# Side-chain replacements in a minibinder against a DUF5071 protein

The target is a DUF5071 domain-containing protein from Undibacterium.

Target sequence: MTAAGPVAAVPILEGLFIWLQDINYPIARLIADFLVTVGDPLIPHIKKILRSNDQPWIEFVLDYVVAQLAPEHIHALKAELNQLAMTGMSESGVTAIRIGASVGIWDQKTLNWMLDNNIRACEEFLLELKALKAEASREQQV

Starting binder sequence: MSKKERMIAKIKRYLARKDKHIEALEMMIKKGRGLLSEEQFQKAKSLLKQIQEVADELREIVRKS

Predicted structure:
């Protein structure tokens, strides 16, 4: 990490975000703390990561970078947070809902719908498990 | 492969694919405490308990096979 401050880091931001793909790297936390200070230049890089399919990377960036940003920067990520929130039961979706709610991205009606939708997904999951158990029990009765 | 062996394989594949859903529900309860209504919170907790119980029963079937 350079000693020159946030603006001097702009040319290497993509490289810094790559280090956040593995939460177990000791330096990853320190890099995240620095990235939070950079401001607007972060936003395109964050968008790219949140649109990826790399769930561990998404979770780290949400928890350690996005959640720590100023509200105006979080609002710039509204489309990406909305897509994550609508994906159904996932850790990144729940985290996106919490972050967006903290800065008022959604009105109360939309937020309640998102939470109810996640609870309904859990009900469906339970039904799937019960159906699988019932199928397994029939195979044991031979 | 017997019917029993096919059923055990099916249970293993299903649980392996769905581990993230159980973690997500746990996270919703933990991180969503202040966002959930009391009714939503109690429903989520009840669902988690029931999901864990049925999943544990399925894991036991696999273990005994």
């Amino acid at each position: 990490m350079t000693a020159a401050g946030p603006v001097a880091a702009v040319p290497i931001l993509e490289g810094l975000f790559i280090w956040l793909q593995d939460i177990n790297y000791p330096i990853a936390r320190l890099i995240a703390d620095f990235l939070v200070t950079v401001g607007d230049p972060l936003i395109p890089h964050i968008k790219k990561i949140l649109r990826s399919n790399d769930q561990p990377w998404i979770e780290f960036v949400l928890d350690y970078v996005v959640a720590q940003l100023a509200p105006e920067h979080i609002h710039a990520l509204k489309a990406e947070l909305n897509q994550l929130a609508m994906t159904g039961m996932s850790e990144s979706g729940v985290t996106a809902i919490r972050i967006g709610a903290s800065v008022g991205i959604w009105d109360q009606k939309t937020l309640n719908w998102m939470l109810d939708n996640n609870i309904r997904a859990c009900e469906e999951f339970l039904l799937e498990l019960k159906a699988l158990k019932a199928e397994a029990s029939r195979e044991q009765q031979v | 492969m017997s019917k029993k062996e096919r059923m055990i394989a099916k249970i293993k594949r299903y649980l392996a694919r769905k581990d993230k859903h159980i973690e997500a529900l746990e996270m919703m309860i933990k991180k969503g405490r202040g966002l959930l209504s009391e009714e939503q919170f109690q429903k989520a907790k009840s669902l988690l308990k029931q999901i864990q119980e049925v999943a544990d029963e399925l894991r036991e079937i696999v273990r005994k096979s």

Every structure and binding outcome described here is a computational prediction rather than a measurement.

## L35→W

As a result of L35→W, predicted affinity toward the target is neither gained nor lost. In the binder's first helix, leucine rests against target R98, and the larger tryptophan keeps that contact while also reaching target L115. The site appears to have room for a big hydrophobic ring without rewarding it. Only improvements are carried forward, so the starting sequence remains the best design so far.

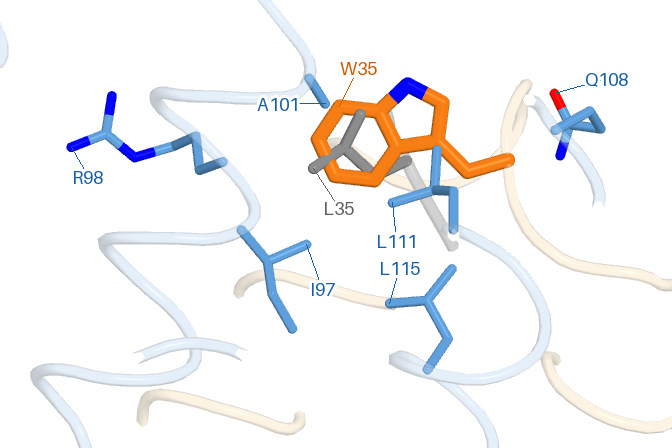
L35→W beside target R98, A101 and L115, with the old side chain in gray, the new one in orange and target residues in blue. Here and below, any dashes link polar atoms that lie close in one sampled model; some don't hold up in repeat predictions, and the text doesn't count them.

## Q40→K and L47→K

One would expect the variant with Q40→K and L47→K to bind more weakly than the best design so far. In the second helix, Q40 hydrogen-bonds to target N112 and D116, while L47 lies against target C122 and E123. The lysines form salt bridges with D116 and E123, but give up the glutamine's hydrogen bonds and the leucine's contact with C122. Charge pairing seems a poor substitute here, although either replacement could be responsible.

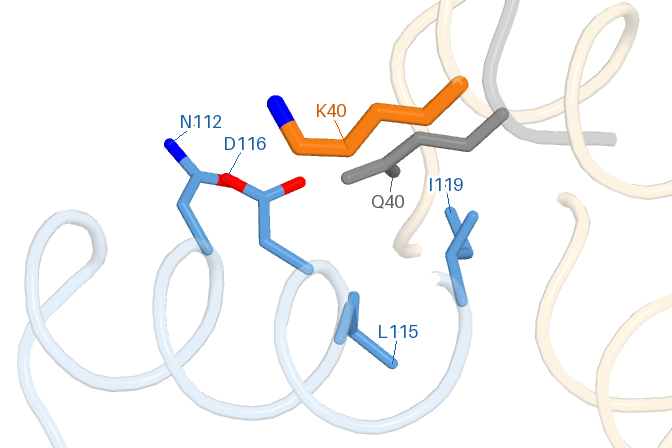
Q40→K with target N112, L115, D116 and I119.

## L36→V

With L36→V, the binder is predicted to bind as strongly as the best design so far. This residue sits in the loop between the binder's helices, where leucine and valine both touch target L115. The shorter hydrophobic side chain apparently does the same job.

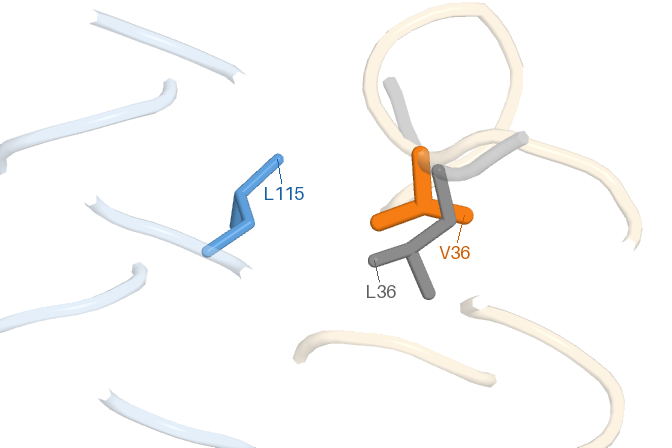
L36→V next to target L115.

## M7→Q and I22→E

The replacements M7→Q and I22→E leave computed affinity about where it was. Both lie in the first helix. Glutamine retains the methionine's contacts with target A136 and E139 but not E135, and glutamate loses the isoleucine's contact with target F125 without finding a stable partner. Neither lost contact seems essential.

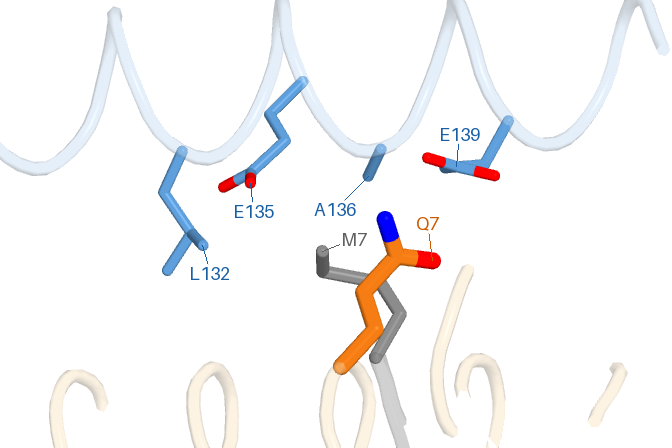
M7→Q among target L132, E135, A136 and E139.

## G32→D

Compared with the best design so far, the G32→D variant is expected to bind the target more tightly. Glycine, late in the first helix, makes no lasting contact, whereas aspartate forms a salt bridge with target R98. Elsewhere, binder R17 engages target F125 and E128, while binder Y14 loses its contact with the former and its hydrogen bond to the latter. Similar shifts occur in designs that do not improve, so the likelier explanation is a side chain that reaches R98, perhaps helped by removing a flexible glycine from a helix. G32→D is carried forward.

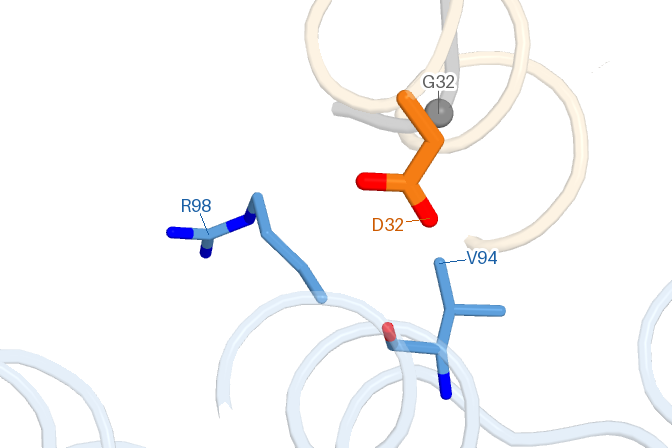
G32→D with target V94 and R98.

## A24→T

The design carrying A24→T binds, in the model, as strongly as the best design so far. Alanine in the first helix touches M89 in a target loop, and threonine adds a contact with target N118. A slightly larger, more polar residue evidently fits without offering an advantage, so alanine stays.

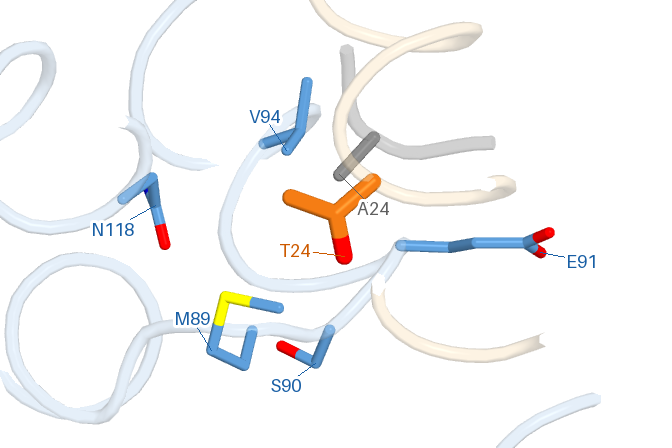
A24→T near target M89, S90, E91 and N118.

## L35→Q

As a result of L35→Q, predicted affinity is lost. In the best design so far, leucine lies against target A101, and glutamine does too, so the local contact does not account for the decline. Since tryptophan is tolerated here and glutamine is not, the position probably needs hydrophobic character more than a particular size.

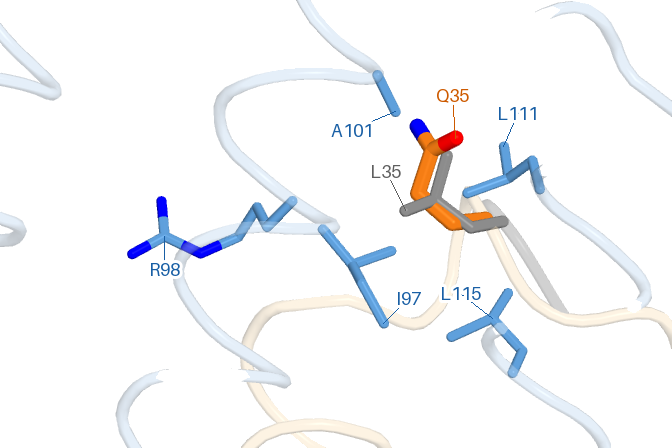
L35→Q among target I97, R98, A101, L111 and L115.

## M27→Y

One would expect the M27→Y variant to bind more weakly than the best design so far. Methionine in the first helix lies across target E91 and V94. Tyrosine keeps both and hydrogen-bonds to target T95, but binder L35 loses contact with target A101, and binder E23 with target E91. The rigid ring may disturb the surrounding fit by more than its hydrogen bond repays.

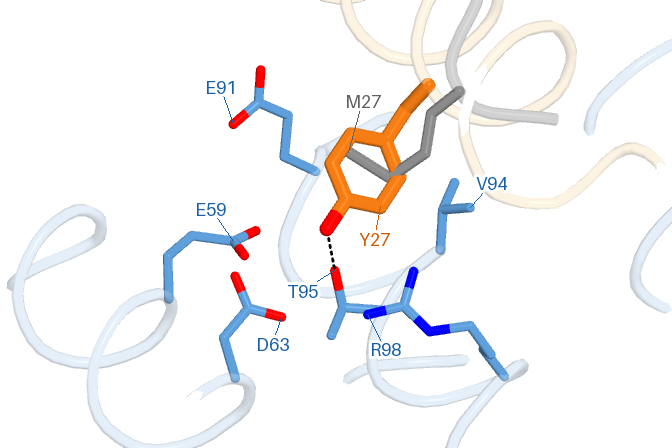
M27→Y with target E91, V94, T95 and their neighbors.

## I51→W

With I51→W, modelled binding is as strong as that of the best design so far. Isoleucine in the second helix meets target F125 and L126, whereas tryptophan meets target C122 and L126. Meanwhile, binder Y14 regains F125 and binder H21 loses C122. The ring appears to redistribute the packing on this target helix without improving it.

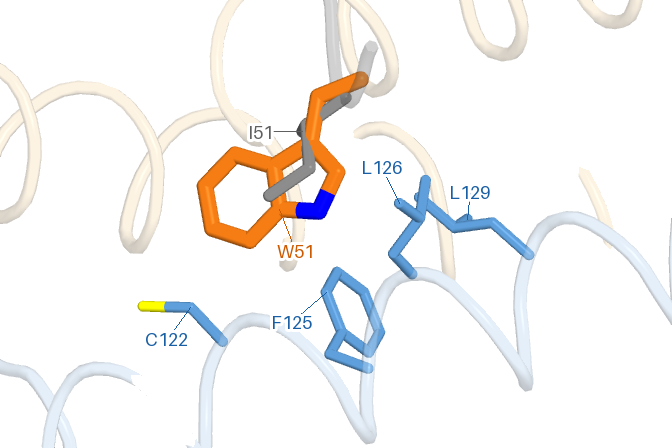
I51→W facing target C122, F125, L126 and L129.

## Q40→N and K43→I

Together, Q40→N and K43→I lower the computed affinity. The shorter asparagine still hydrogen-bonds to target D116 but no longer to target N112. One helical turn along, lysine lies over target I119 and forms a salt bridge with target E123, while isoleucine only grazes them. Both replacements sacrifice reach and a polar interaction, which plausibly explains the result, though their effects cannot be separated.

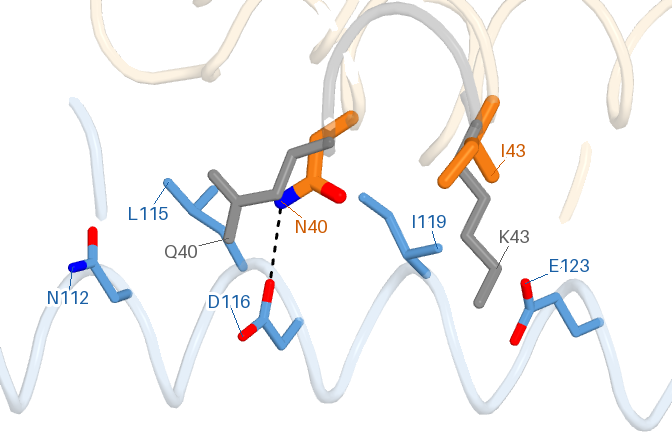
Q40→N and K43→I with target N112, D116, I119 and E123.

## M28→L and L36→A

The variant with M28→L and L36→A is expected to bind more weakly than the best design so far. Methionine in the first helix spans target V94, L115, N118 and I119. The branched leucine keeps V94 and L115 but exchanges the other two for target I97 and R98. In the loop, alanine hardly reaches L115, which leucine and valine both contact. Thinner coverage of this largely hydrophobic patch is a likely cause, but neither replacement is tested alone.

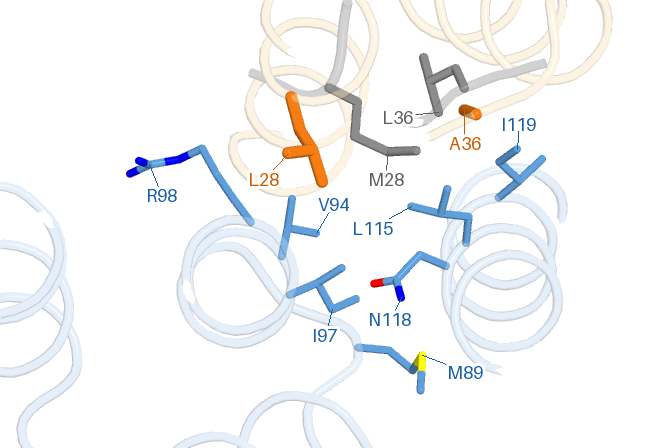
M28→L and L36→A among target V94, I97, R98, L115, N118 and I119.

## E23→Y

The E23→Y binder is predicted to bind as strongly as the best design so far. Glutamate in the first helix sits against target E91, placing two negative charges close together. Tyrosine removes that pairing, still touches E91 and hydrogen-bonds to target E59, while binder M27 loses its contact with E91. These changes look favorable on balance, yet bring no clear gain, and the replacement is not kept.

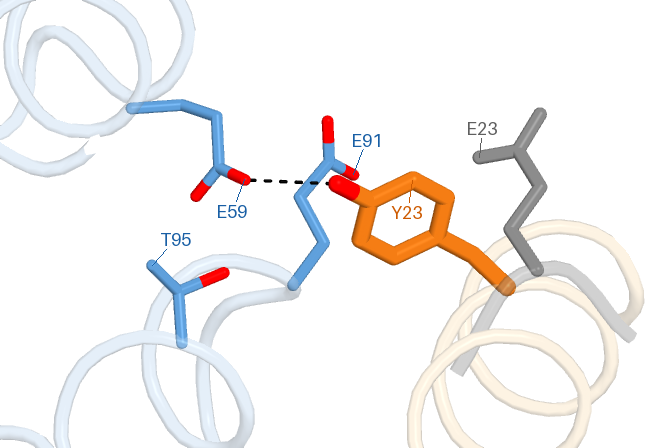
E23→Y near target E59, E91 and T95.

## L58→Q

As a result of L58→Q, predicted affinity is gained. Leucine, late in the second helix, contacts target L129, L132 and K133, and glutamine keeps only the latter two. Farther away, binder K20 and L25 gain contacts with target S90 and M89, respectively, while a few others disappear. A polar amide may suit the neighborhood of K133, but the contacts offer no clear explanation. L58→Q joins G32→D in the best design so far.

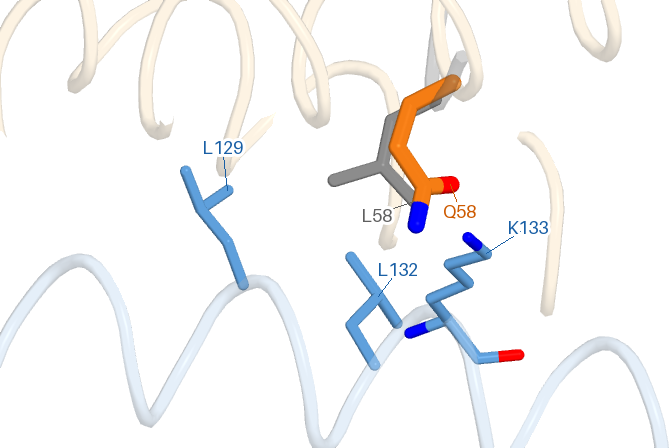
L58→Q beside target L129, L132 and K133.

## K18→A and E23→S

One would expect the variant with K18→A and E23→S to bind more tightly than the best design so far. Alanine in the first helix preserves the lysine's contact with target F125 without bringing a charge near the ring. Serine replaces the like-charge pairing with target E91 by a hydrogen bond. Either could contribute, and because tyrosine also removes the charge at binder position 23 without benefit, relief of repulsion alone may not be enough. Both replacements are carried forward.

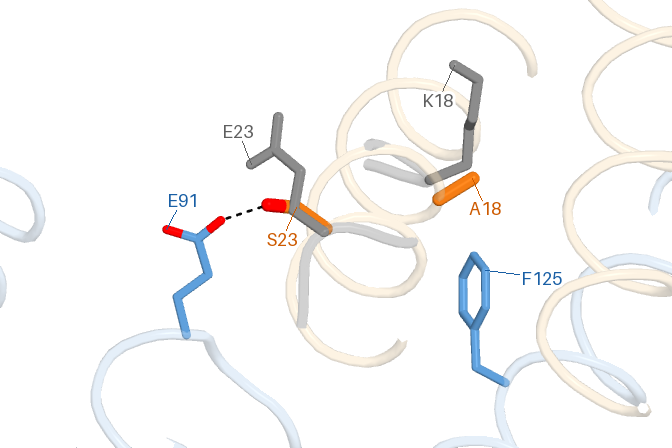
K18→A and E23→S with target F125 and E91.

## I11→A

With I11→A, the binder matches the best design so far in computed binding strength. Isoleucine in the first helix rests on target L132, which alanine scarcely reaches. Binder K10 and Y14 also cover L132, which may be why the larger side chain is dispensable. Isoleucine is nonetheless retained.

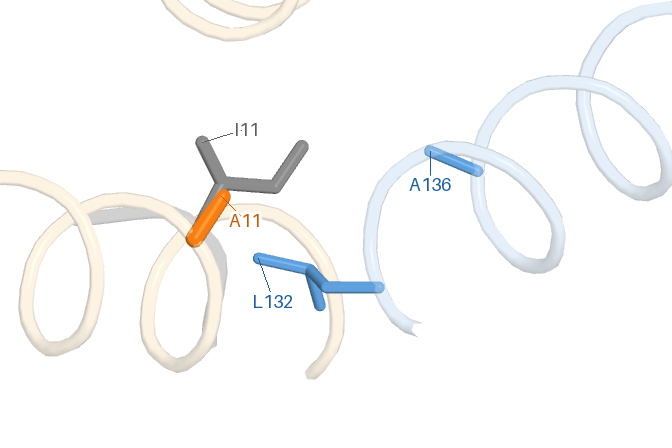
I11→A near target L132 and A136.

## D32→L

Predicted affinity is neither gained nor lost through D32→L. The salt bridge with target R98 gives way to packing against target V94, I97 and R98. Arginine offers both a charged tip and an aliphatic stem, so an acid and a hydrophobic residue may be comparable partners for it. The earlier gain over glycine therefore seems not to require a negative charge. Aspartate stays.

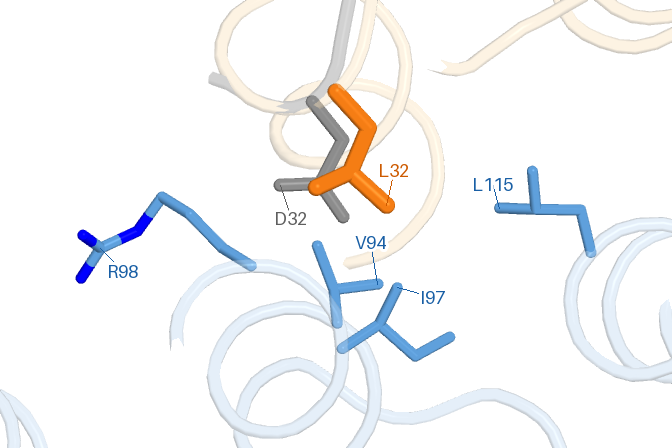
D32→L among target V94, I97, R98 and L115.

## L25→F and Q40→H

Compared with the best design so far, the variant with L25→F and Q40→H is expected to bind more weakly. Phenylalanine in the first helix touches target M89 and C122, just as leucine does. Histidine keeps the hydrogen bond to target D116 and adds contact with target L115, but loses the bond to target N112. That loss is shared by every design that replaces Q40, although crowding by the phenylalanine could also matter.

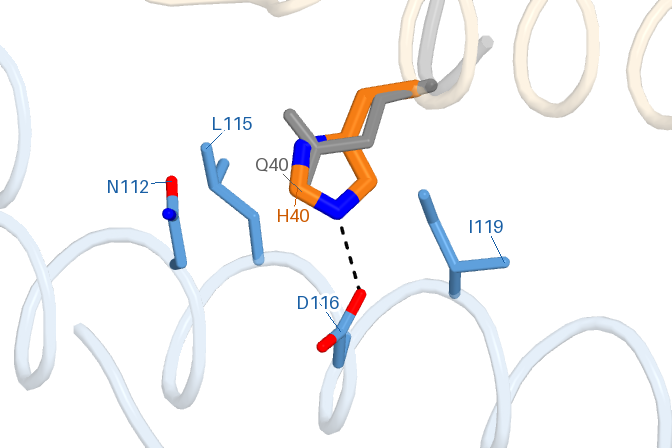
Q40→H with target N112, L115, D116 and I119.

## Q50→W and A55→I

The design with Q50→W and A55→I is modelled to bind as strongly as the best design so far. In the second helix, tryptophan lies on target L126 as glutamine does, and isoleucine settles against target L129, which alanine only brushes. Binder K43, however, loses its salt bridge with target E123. The added packing may be offset or may simply be worth little, and neither replacement is kept.

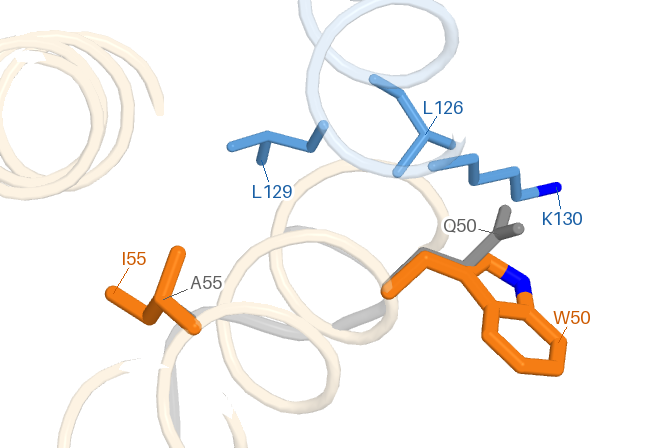
Q50→W and A55→I facing target L126, L129 and K130.

## R17→W

As a result of R17→W, computed affinity is essentially unchanged. Arginine in the first helix lies against target F125 and forms a salt bridge with target E128, while tryptophan keeps only the F125 contact. Either the bridge contributes little or aromatic packing makes up for it. Arginine is retained.

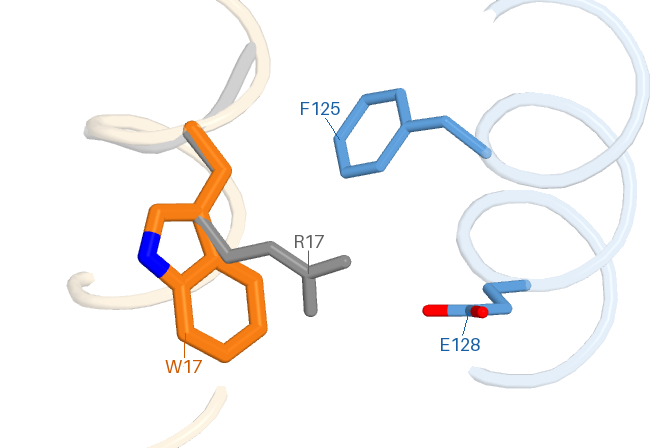
R17→W beside target F125 and E128.

## What the target asks of a binder

The best design overall carries K18→A, E23→S, G32→D and L58→Q, and its predicted binding is far better than that of the starting design.

Its sequence is: MSKKERMIAKIKRYLARADKHISALEMMIKKDRGLLSEEQFQKAKSLLKQIQEVADEQREIVRKS

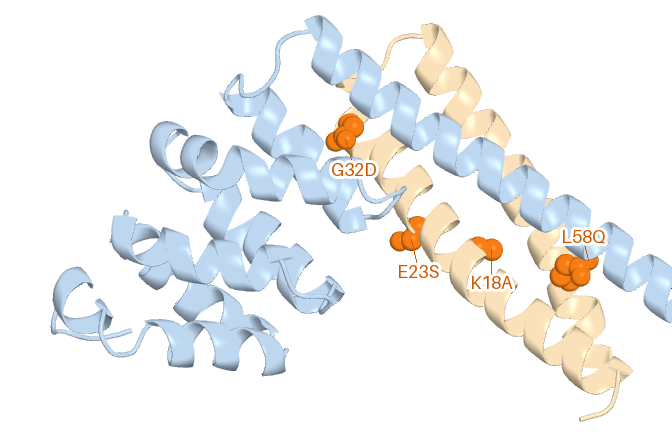
The whole final complex, with the target in pale blue, the binder in pale orange and the side chains that differ from the start as orange spheres.

The predictions favor a binder whose two helices cover the target's hydrophobic stripe of L115, I119, C122, F125, L126, L129 and L132, with polar partners for the residues along its edges. Binder Y14, H21, L25, M28, L36, L47, I51 and V54 supply much of that cover, though not all are tested. Binder position 35 does best with a hydrophobic side chain, and position 32 with one that reaches target R98, whether aspartate or leucine.

Evidence from paired replacements is less certain. In the binder, it favors glutamine at 40 to bridge target N112 and D116, lysine at 43 opposite target E123, methionine at 28, and leucine at 25, 36 and 47, with valine also acceptable at 36. It also favors alanine at 18 beside target F125 together with serine at 23 beside target E91. Glutamine at binder position 58 is preferred to leucine in its own right, for reasons that remain unclear.

The predictions disfavor glycine at binder position 32, glutamine at 35 and tyrosine at 27, as well as the paired replacements that disturb Q40 or M28 and L36. Tryptophan at 17, 35, 50 or 51 is tolerated but brings no gain. A new salt bridge, hydrogen bond or larger ring does not by itself improve predicted binding, and has to be weighed against the interactions it displaces.